The target is the DUF924 domain-containing protein from Sphingomonas.

Target sequence: MIPGPSELAPALIQFWFGEVGKDRWFAKDAALDAEIKRRFADAREAVLAAEAEGWRDSPEHLLGAILLLDQCSRNIHRGSARAFEADKLALDLAKLSLARGWTQAAPEDWQQFLLMPLMHSEDAKDQERSVAEFRRLGQQEALDFAVMHRDQIDRFGRFPGRNKALGRVSTKHERDIIDRGEIF

Starting binder, the first incumbent: MSVDELVSLLMEFAKIEFELSEVDDEDEAAEEVEKKVLKILEKLVSPIAIGFYMHKFRKRFKKWVKSR

Co-folded model of the target and the binder:
Amino acid sequence: MIPGPSELAPALIQFWFGEVGKDRWFAKDAALDAEIKRRFADAREAVLAAEAEGWRDSPEHLLGAILLLDQCSRNIHRGSARAFEADKLALDLAKLSLARGWTQAAPEDWQQFLLMPLMHSEDAKDQERSVAEFRRLGQQEALDFAVMHRDQIDRFGRFPGRNKALGRVSTKHERDIIDRGEIF
Amino acid sequence: MSVDELVSLLMEFAKIEFELSEVDDEDEAAEEVEKKVLKILEKLVSPIAIGFYMHKFRKRFKKWVKSR
């Protein structure tokens, strides 16, 4: 039995912002990956299968769903196409949050992750929205990150660093930037 | 460790590797050091962040190479 959003969203938020913290969000950490898988993998499967039913009624619940679908997926399924399979749902939730004004009213740390699914999209219009929203947020490192993502979609139409996991054949130009570590 | 702290450590490693390089061509020597830095980053940071770290590192490293 998977706990509902009233229990699980606060737990996800406390875990991500309180236990993991800024210095570990992007670290390669097998122990962290194992902990996330242990605590949240079943919930992530359930929420994805139900298309986040019941998670859209507050900013807290919606952030919890995005963290689970966008961030935890990448820890749980590192190196697999499954890391990305919830991206479209997370993107829909990010757009909903923006449409409701919830992202714009949230604490700055929340805003970064409410916006992250836009940055992860391989659609050029989503990338332009991502840059605009991160510019409004005013956190320079996050904006630099968003601009780098947008520029890669402008150049290639996709994120070449994902090609291996997704079974996509890289072009010569894509292989060049992969070999140089210009990947996401 | 913050992004800037890790990049600073990589810079210290890179300076040593560059000074010890037996490659005569400055650009070629720098490129070989960058490949070593990439291998370190592949062990330390999530794949989704490698490009960001490499960008920040390269910006600082190329400036240092030109100014030394």

Every structure and every verdict below is computed; none comes from a measured affinity.

Problem: On the binder's helix 2, K43 makes only slight contact with the target's K28. On helix 3, K56 forms a salt bridge with the target's E141. This step makes two substitutions, K to Y at position 43 and K to L at position 56. Does the interface improve?

Solution: A predicted loss, so the incumbent stays. The model finds no trustworthy placement for the variant, so new contacts can't be read. A likely factor is that leucine has no charge to offer E141, though the paired change at 43 may also matter.

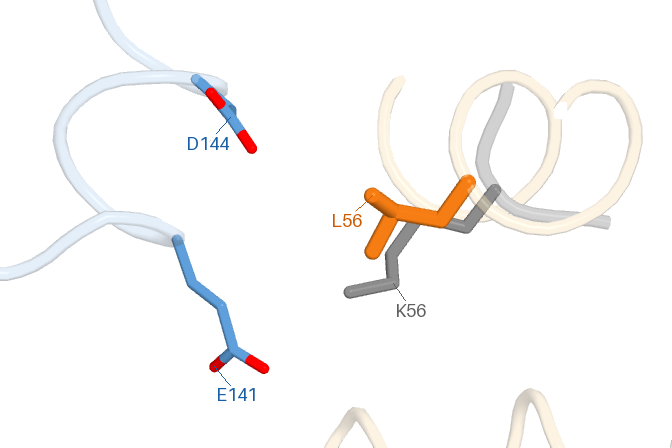
K to L at position 56, with the old side chain in gray, the new one in orange and the target's E141 and D144 in blue. The close-ups each come from a single predicted structure, whose polar contacts are dashed; some don't hold up in repeat predictions, and the text doesn't count them.

Problem: Binder residue V45, in the loop before helix 3, lightly touches the target's F26, A27 and K28. M54, on helix 3, lies near the target's R180 and G181 with little contact. The substitutions are V to I at position 45 and M to E at position 54. Is a larger side chain plus a new negative charge worth having?

Solution: Predicted binding is weaker, and the incumbent is kept. The modelled position is again too uncertain to interpret. A glutamate near R180 sounds reasonable on charge alone, so the contacts don't explain this result.

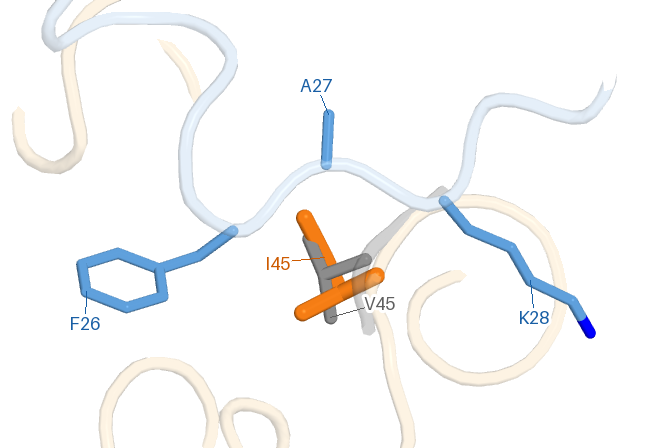
V to I at position 45, laid onto the earlier design's pose, near the target's F26, A27 and K28.

Problem: Binder residue F52, on helix 3, packs against the target's E141, D144, F145 and M148, while K56 one turn along holds its salt bridge with E141. The step combines F to V at position 52 with K to F at position 56. Can the aromatic ring move from one position to the other?

Solution: The pair is computed to be unfavorable, so neither substitution is carried forward. No reliable contacts emerge for V52 or F56. Valine is smaller than phenylalanine and F56 is uncharged, so either change could plausibly contribute.

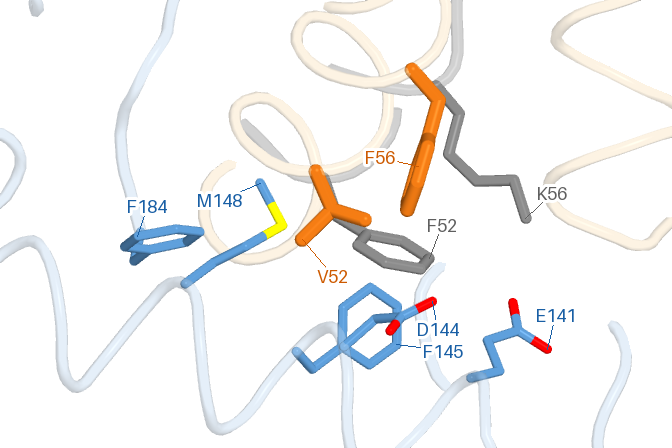
F to V at position 52 and K to F at position 56, with the target's E141, D144, F145, M148 and F184.

Problem: Now K56 changes alone, K to Y at position 56. The lysine's contact is the salt bridge with the target's E141. Could an aromatic side chain with a polar hydroxyl do better?

Solution: This single substitution is predicted to diminish binding, and K56 remains. The variant's pose is not dependable enough to show what Y56 touches. Losing the positive charge beside E141 is a likely reason.

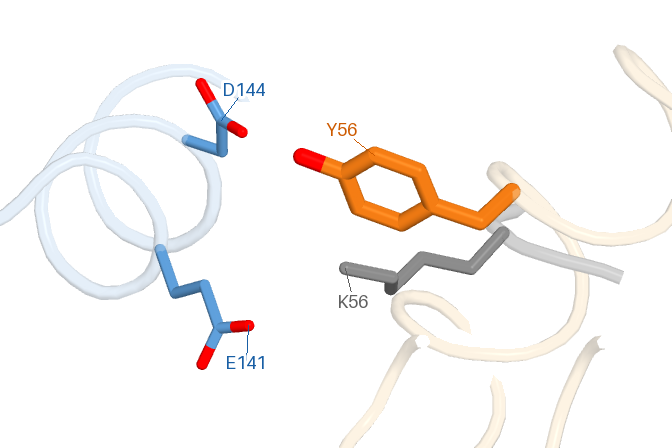
K to Y at position 56, beside the target's E141 and D144.

Problem: Binder residue R58, on helix 3, packs on the target's R180 and hydrogen-bonds to its backbone, even though the two side chains carry like charges. The substitution is R to K at position 58. Is a positive charge all this position needs?

Solution: Apparently not: predicted binding is weaker, and the incumbent keeps R58. The model gives no firm placement for K58. Since the charge is unchanged, arginine's larger, more richly hydrogen-bonding side chain may be what counts.

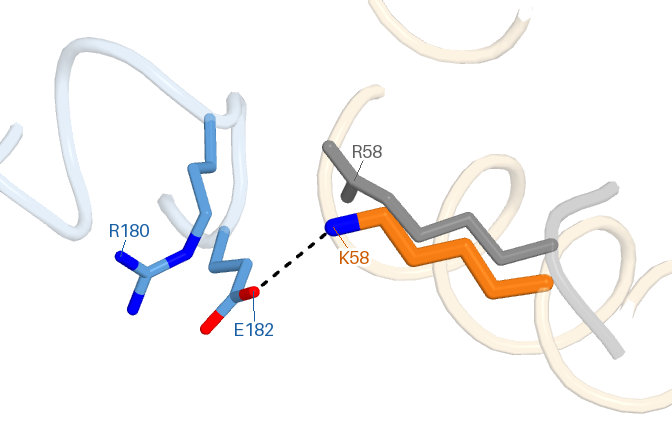
R to K at position 58, near the target's R180 and E182.

Problem: The same arginine, with the same contacts to R180, is replaced by a neutral side chain: R to Q at position 58. Does removing the like charge help?

Solution: It comes out as a predicted loss, and R58 stays. Q58 has no clearly resolved contacts. Glutamine, like lysine, is smaller than arginine and has less hydrogen-bonding capacity, which may outweigh any relief from repulsion.

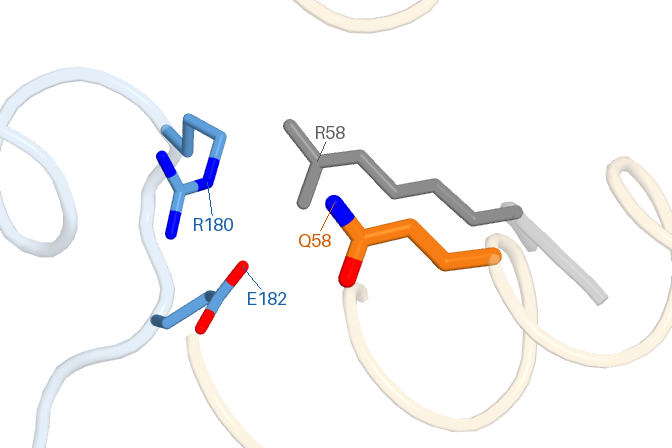
R to Q at position 58, near the target's R180 and E182.

Problem: Binder residue L38, on helix 2, packs on the target's G181, and F52 still packs on E141, D144, F145 and M148. The substitutions are L to E at position 38 and F to L at position 52. What do a new charge and a smaller hydrophobic side chain do together?

Solution: The combination is computed to be unfavorable, leaving the incumbent as it was. Neither new residue has a contact the model can vouch for. Glutamate is a poor replacement for a greasy packing residue, but this step can't separate the two effects.

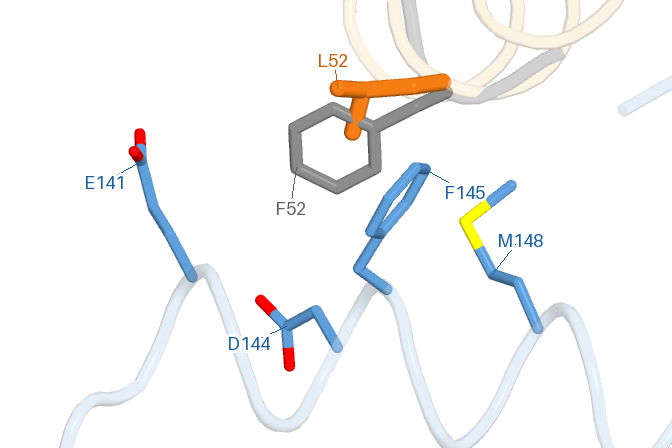
F to L at position 52, laid onto the earlier design's pose, with the target's E141, D144, F145 and M148.

Problem: Binder residue P47, at the start of helix 3, lightly touches the target's R78, I183 and F184. K56 has its salt bridge with E141. The step pairs P to E at position 47 with K to Y at position 56. Does the tyrosine fare differently in this company?

Solution: Yes, there is a predicted gain, and E47 and Y56 both join the incumbent. E47 forms a salt bridge with the target's R78, while Y56 packs on D144 and hydrogen-bonds to it. As Y56 alone was a predicted loss, the new pairing of opposite charges at 47 probably helps, though P47E was not tried by itself.

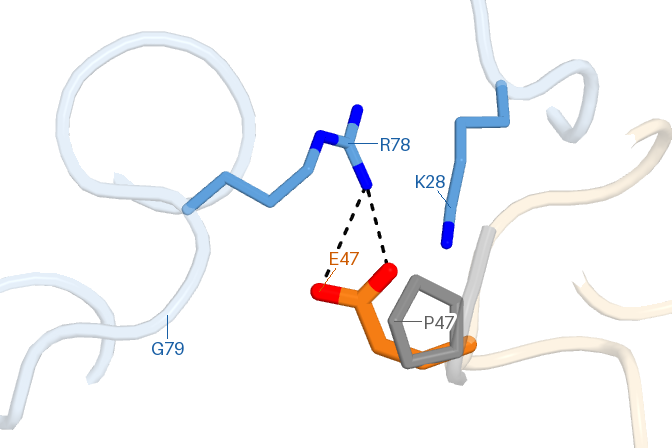
P to E at position 47, near the target's K28, R78 and G79.

Problem: Binder residue A49, on helix 3, packs on the target's F26, and F52 packs on E141, D144, F145 and M148. The substitutions are A to V at position 49 and F to L at position 52. Is there room for more bulk at 49 and less at 52?

Solution: Predicted binding is much weaker, and the incumbent keeps A49 and F52. The variant has no settled pose from which to read contacts. Valine's extra bulk beside F26 may be hard to fit, but the loss belongs to the pair.

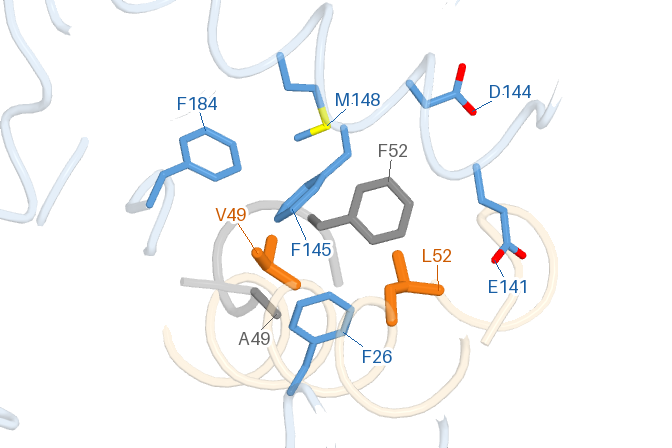
A to V at position 49 and F to L at position 52, laid onto the earlier design's pose, with the target's F26, E141, D144, F145, M148 and F184.

Problem: Binder residue I50, on helix 3, packs on the target's G181 and I183, and R58 makes its contacts with R180. This step applies I to T at position 50 and R to Q at position 58. Can both positions accept smaller, neutral, polar side chains?

Solution: The pair brings a large predicted loss, so the incumbent is unchanged. The contacts of T50 and Q58 remain unresolved. Threonine is more polar than isoleucine and so probably suits I183 less well, while Q58 was already unfavorable alone.

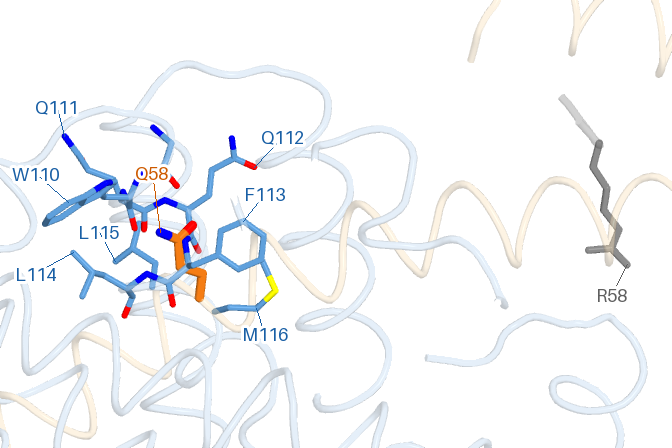
R to Q at position 58, laid onto the earlier design's pose, with the target stretch from D109 to M116.

Problem: Binder residue I48, near the start of helix 3, packs on the target's F26. One substitution is made, I to E at position 48. Should a hydrophobic residue here give way to a charged one?

Solution: This substitution is predicted to boost binding by a wide margin, and E48 enters the incumbent. It forms a salt bridge with the target's R74, hydrogen-bonds to H120 and packs on F184. Nearby, binder residue S46 exchanges a hydrogen bond to R78 for one to the backbone of F26. The likely reason is charge: a negative side chain suits a basic patch.

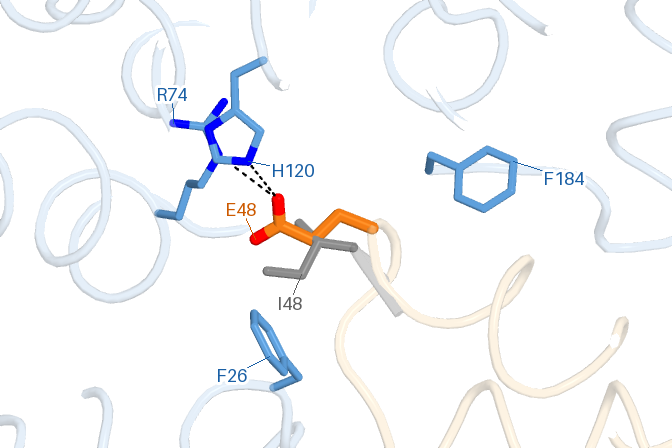
I to E at position 48, with the target's F26, R74, H120 and F184.

Problem: Binder residue I16, on helix 1, has no steady contact with the target, whereas F52 packs on E141, D144, F145 and M148. The substitutions are I to K at position 16 and F to L at position 52. Can the design spare the aromatic ring?

Solution: The step is computed to be favorable, and K16 and L52 are carried forward. K16 still has no steady target contact, and L52 packs only on F145. Fewer contacts accompany a better prediction, so the contacts don't explain the gain, nor which substitution earns it.

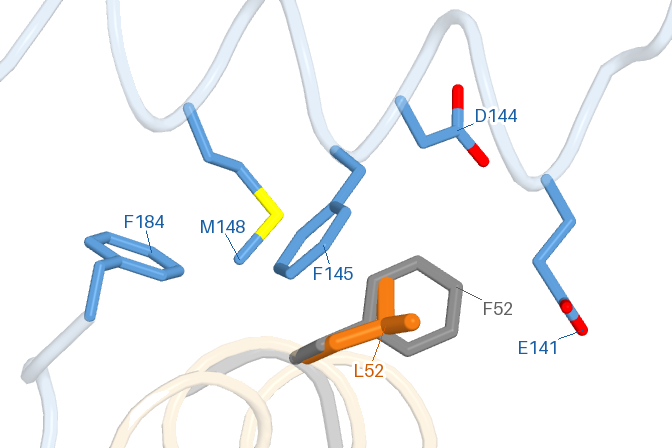
F to L at position 52, with the target's E141, D144, F145, M148 and F184.

Problem: Binder residue S46, in the loop before helix 3, hydrogen-bonds to the target's F26 through both its backbone and its side chain. R58 packs on R180 and hydrogen-bonds to its backbone. The step joins S to T at position 46 with R to K at position 58. Do these conservative swaps matter?

Solution: Predicted binding is essentially level, so the incumbent stands. T46 keeps the backbone pairing with F26 and packs on F26 and R78. K58 keeps the hydrogen bond to R180's backbone and adds a salt bridge with E182. Meanwhile E47 loses its salt bridges with K28 and R78, so gains and losses may roughly cancel.

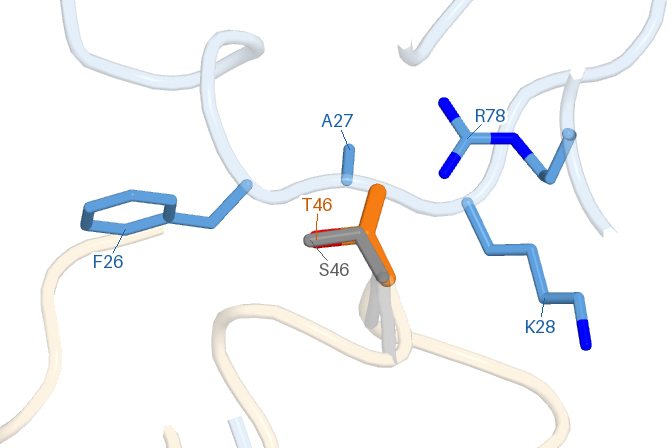
S to T at position 46, with the target's F26, A27, K28 and R78.

Problem: Binder residue E47 forms salt bridges with the target's K28 and R78. Y56 packs on E141 and D144 and hydrogen-bonds to D144. The substitutions are E to K at position 47 and Y to F at position 56. How much do the negative charge and the hydroxyl matter?

Solution: The result is a large predicted loss, and the incumbent keeps E47 and Y56. K47 turns to G161 and I183, F56 packs only on E141, and a backbone bond between the binder's M1 and the target's D23 disappears. Reversing the charge near K28 and R78 probably hurts, but the loss of the hydroxyl can't be ruled out as a cause.

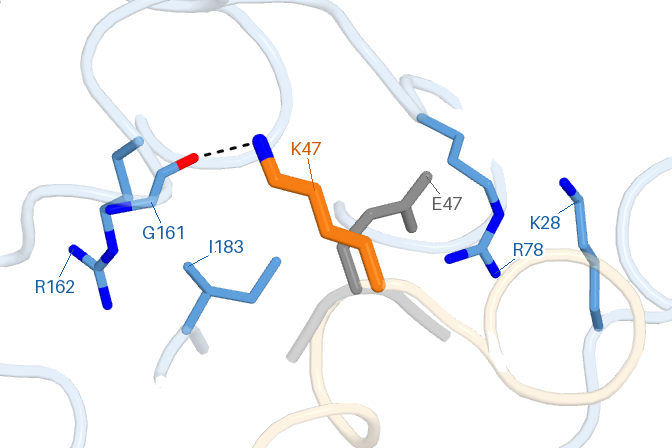
E to K at position 47, with the target's K28, R78, G161, R162 and I183.

Problem: Binder residue E48 packs on the target's R74 and F184 and forms a salt bridge with R78. G51, also on helix 3, has a backbone hydrogen bond with I183. The step makes E to F at position 48 and G to R at position 51. Can an aromatic ring and a long charged side chain take over?

Solution: Predicted binding is far weaker, and the incumbent holds. Neither F48 nor R51 is placed with confidence. F48 lacks the charge that suits R74 and R78, and R51 is far bulkier than glycine; either could be to blame.

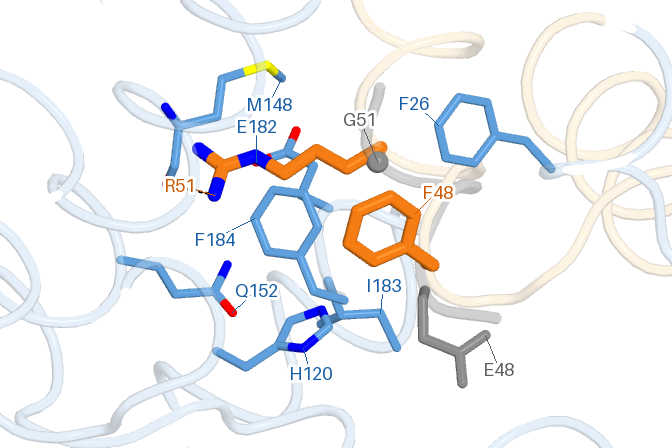
E to F at position 48 and G to R at position 51, with the target's F26, H120, M148, Q152, E182, I183 and F184.

The overall best is therefore the incumbent set by the step that introduced K16 and L52. It carries I16K, P47E, I48E, F52L and K56Y, and its predicted binding is far stronger than the starting design's.

Final binder: MSVDELVSLLMEFAKKEFELSEVDDEDEAAEEVEKKVLKILEKLVSEEAIGLYMHYFRKRFKKWVKSR

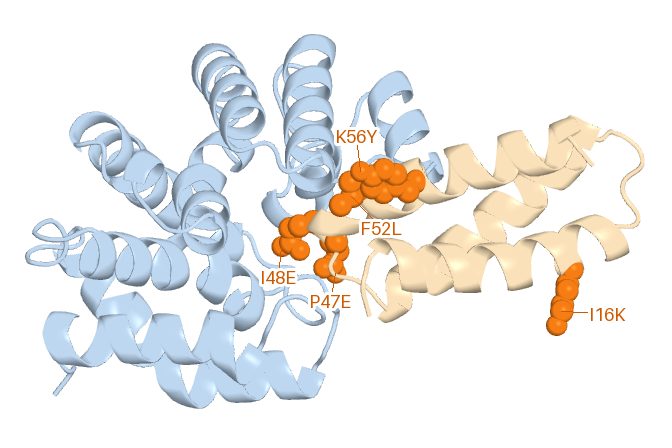
The whole final complex, with the target in pale blue, the binder in pale orange and the changed side chains as orange spheres.

For this target, the predictions favor a binder whose third helix carries most of the interface. Its start should be negative, facing the target's K28, R74 and R78: glutamate at 48 has the clearest support, having been tested alone, while glutamate at 47 is supported only within pairs. Position 58 favors arginine; lysine and glutamine each lose alone, although lysine breaks even beside T46 in a later design. Position 56 depends on context, with tyrosine unfavorable alone in the starting design but part of a gain beside E47. Position 52 tolerates leucine in one favorable pair, despite two unfavorable ones. Small residues at 49 and 51 and hydrophobic ones at 38 and 50 look prudent to keep, though each was changed only alongside another residue. What to avoid, as far as these predictions go, is positive charge facing K28 and R78, and added bulk where the helix sits close to the target.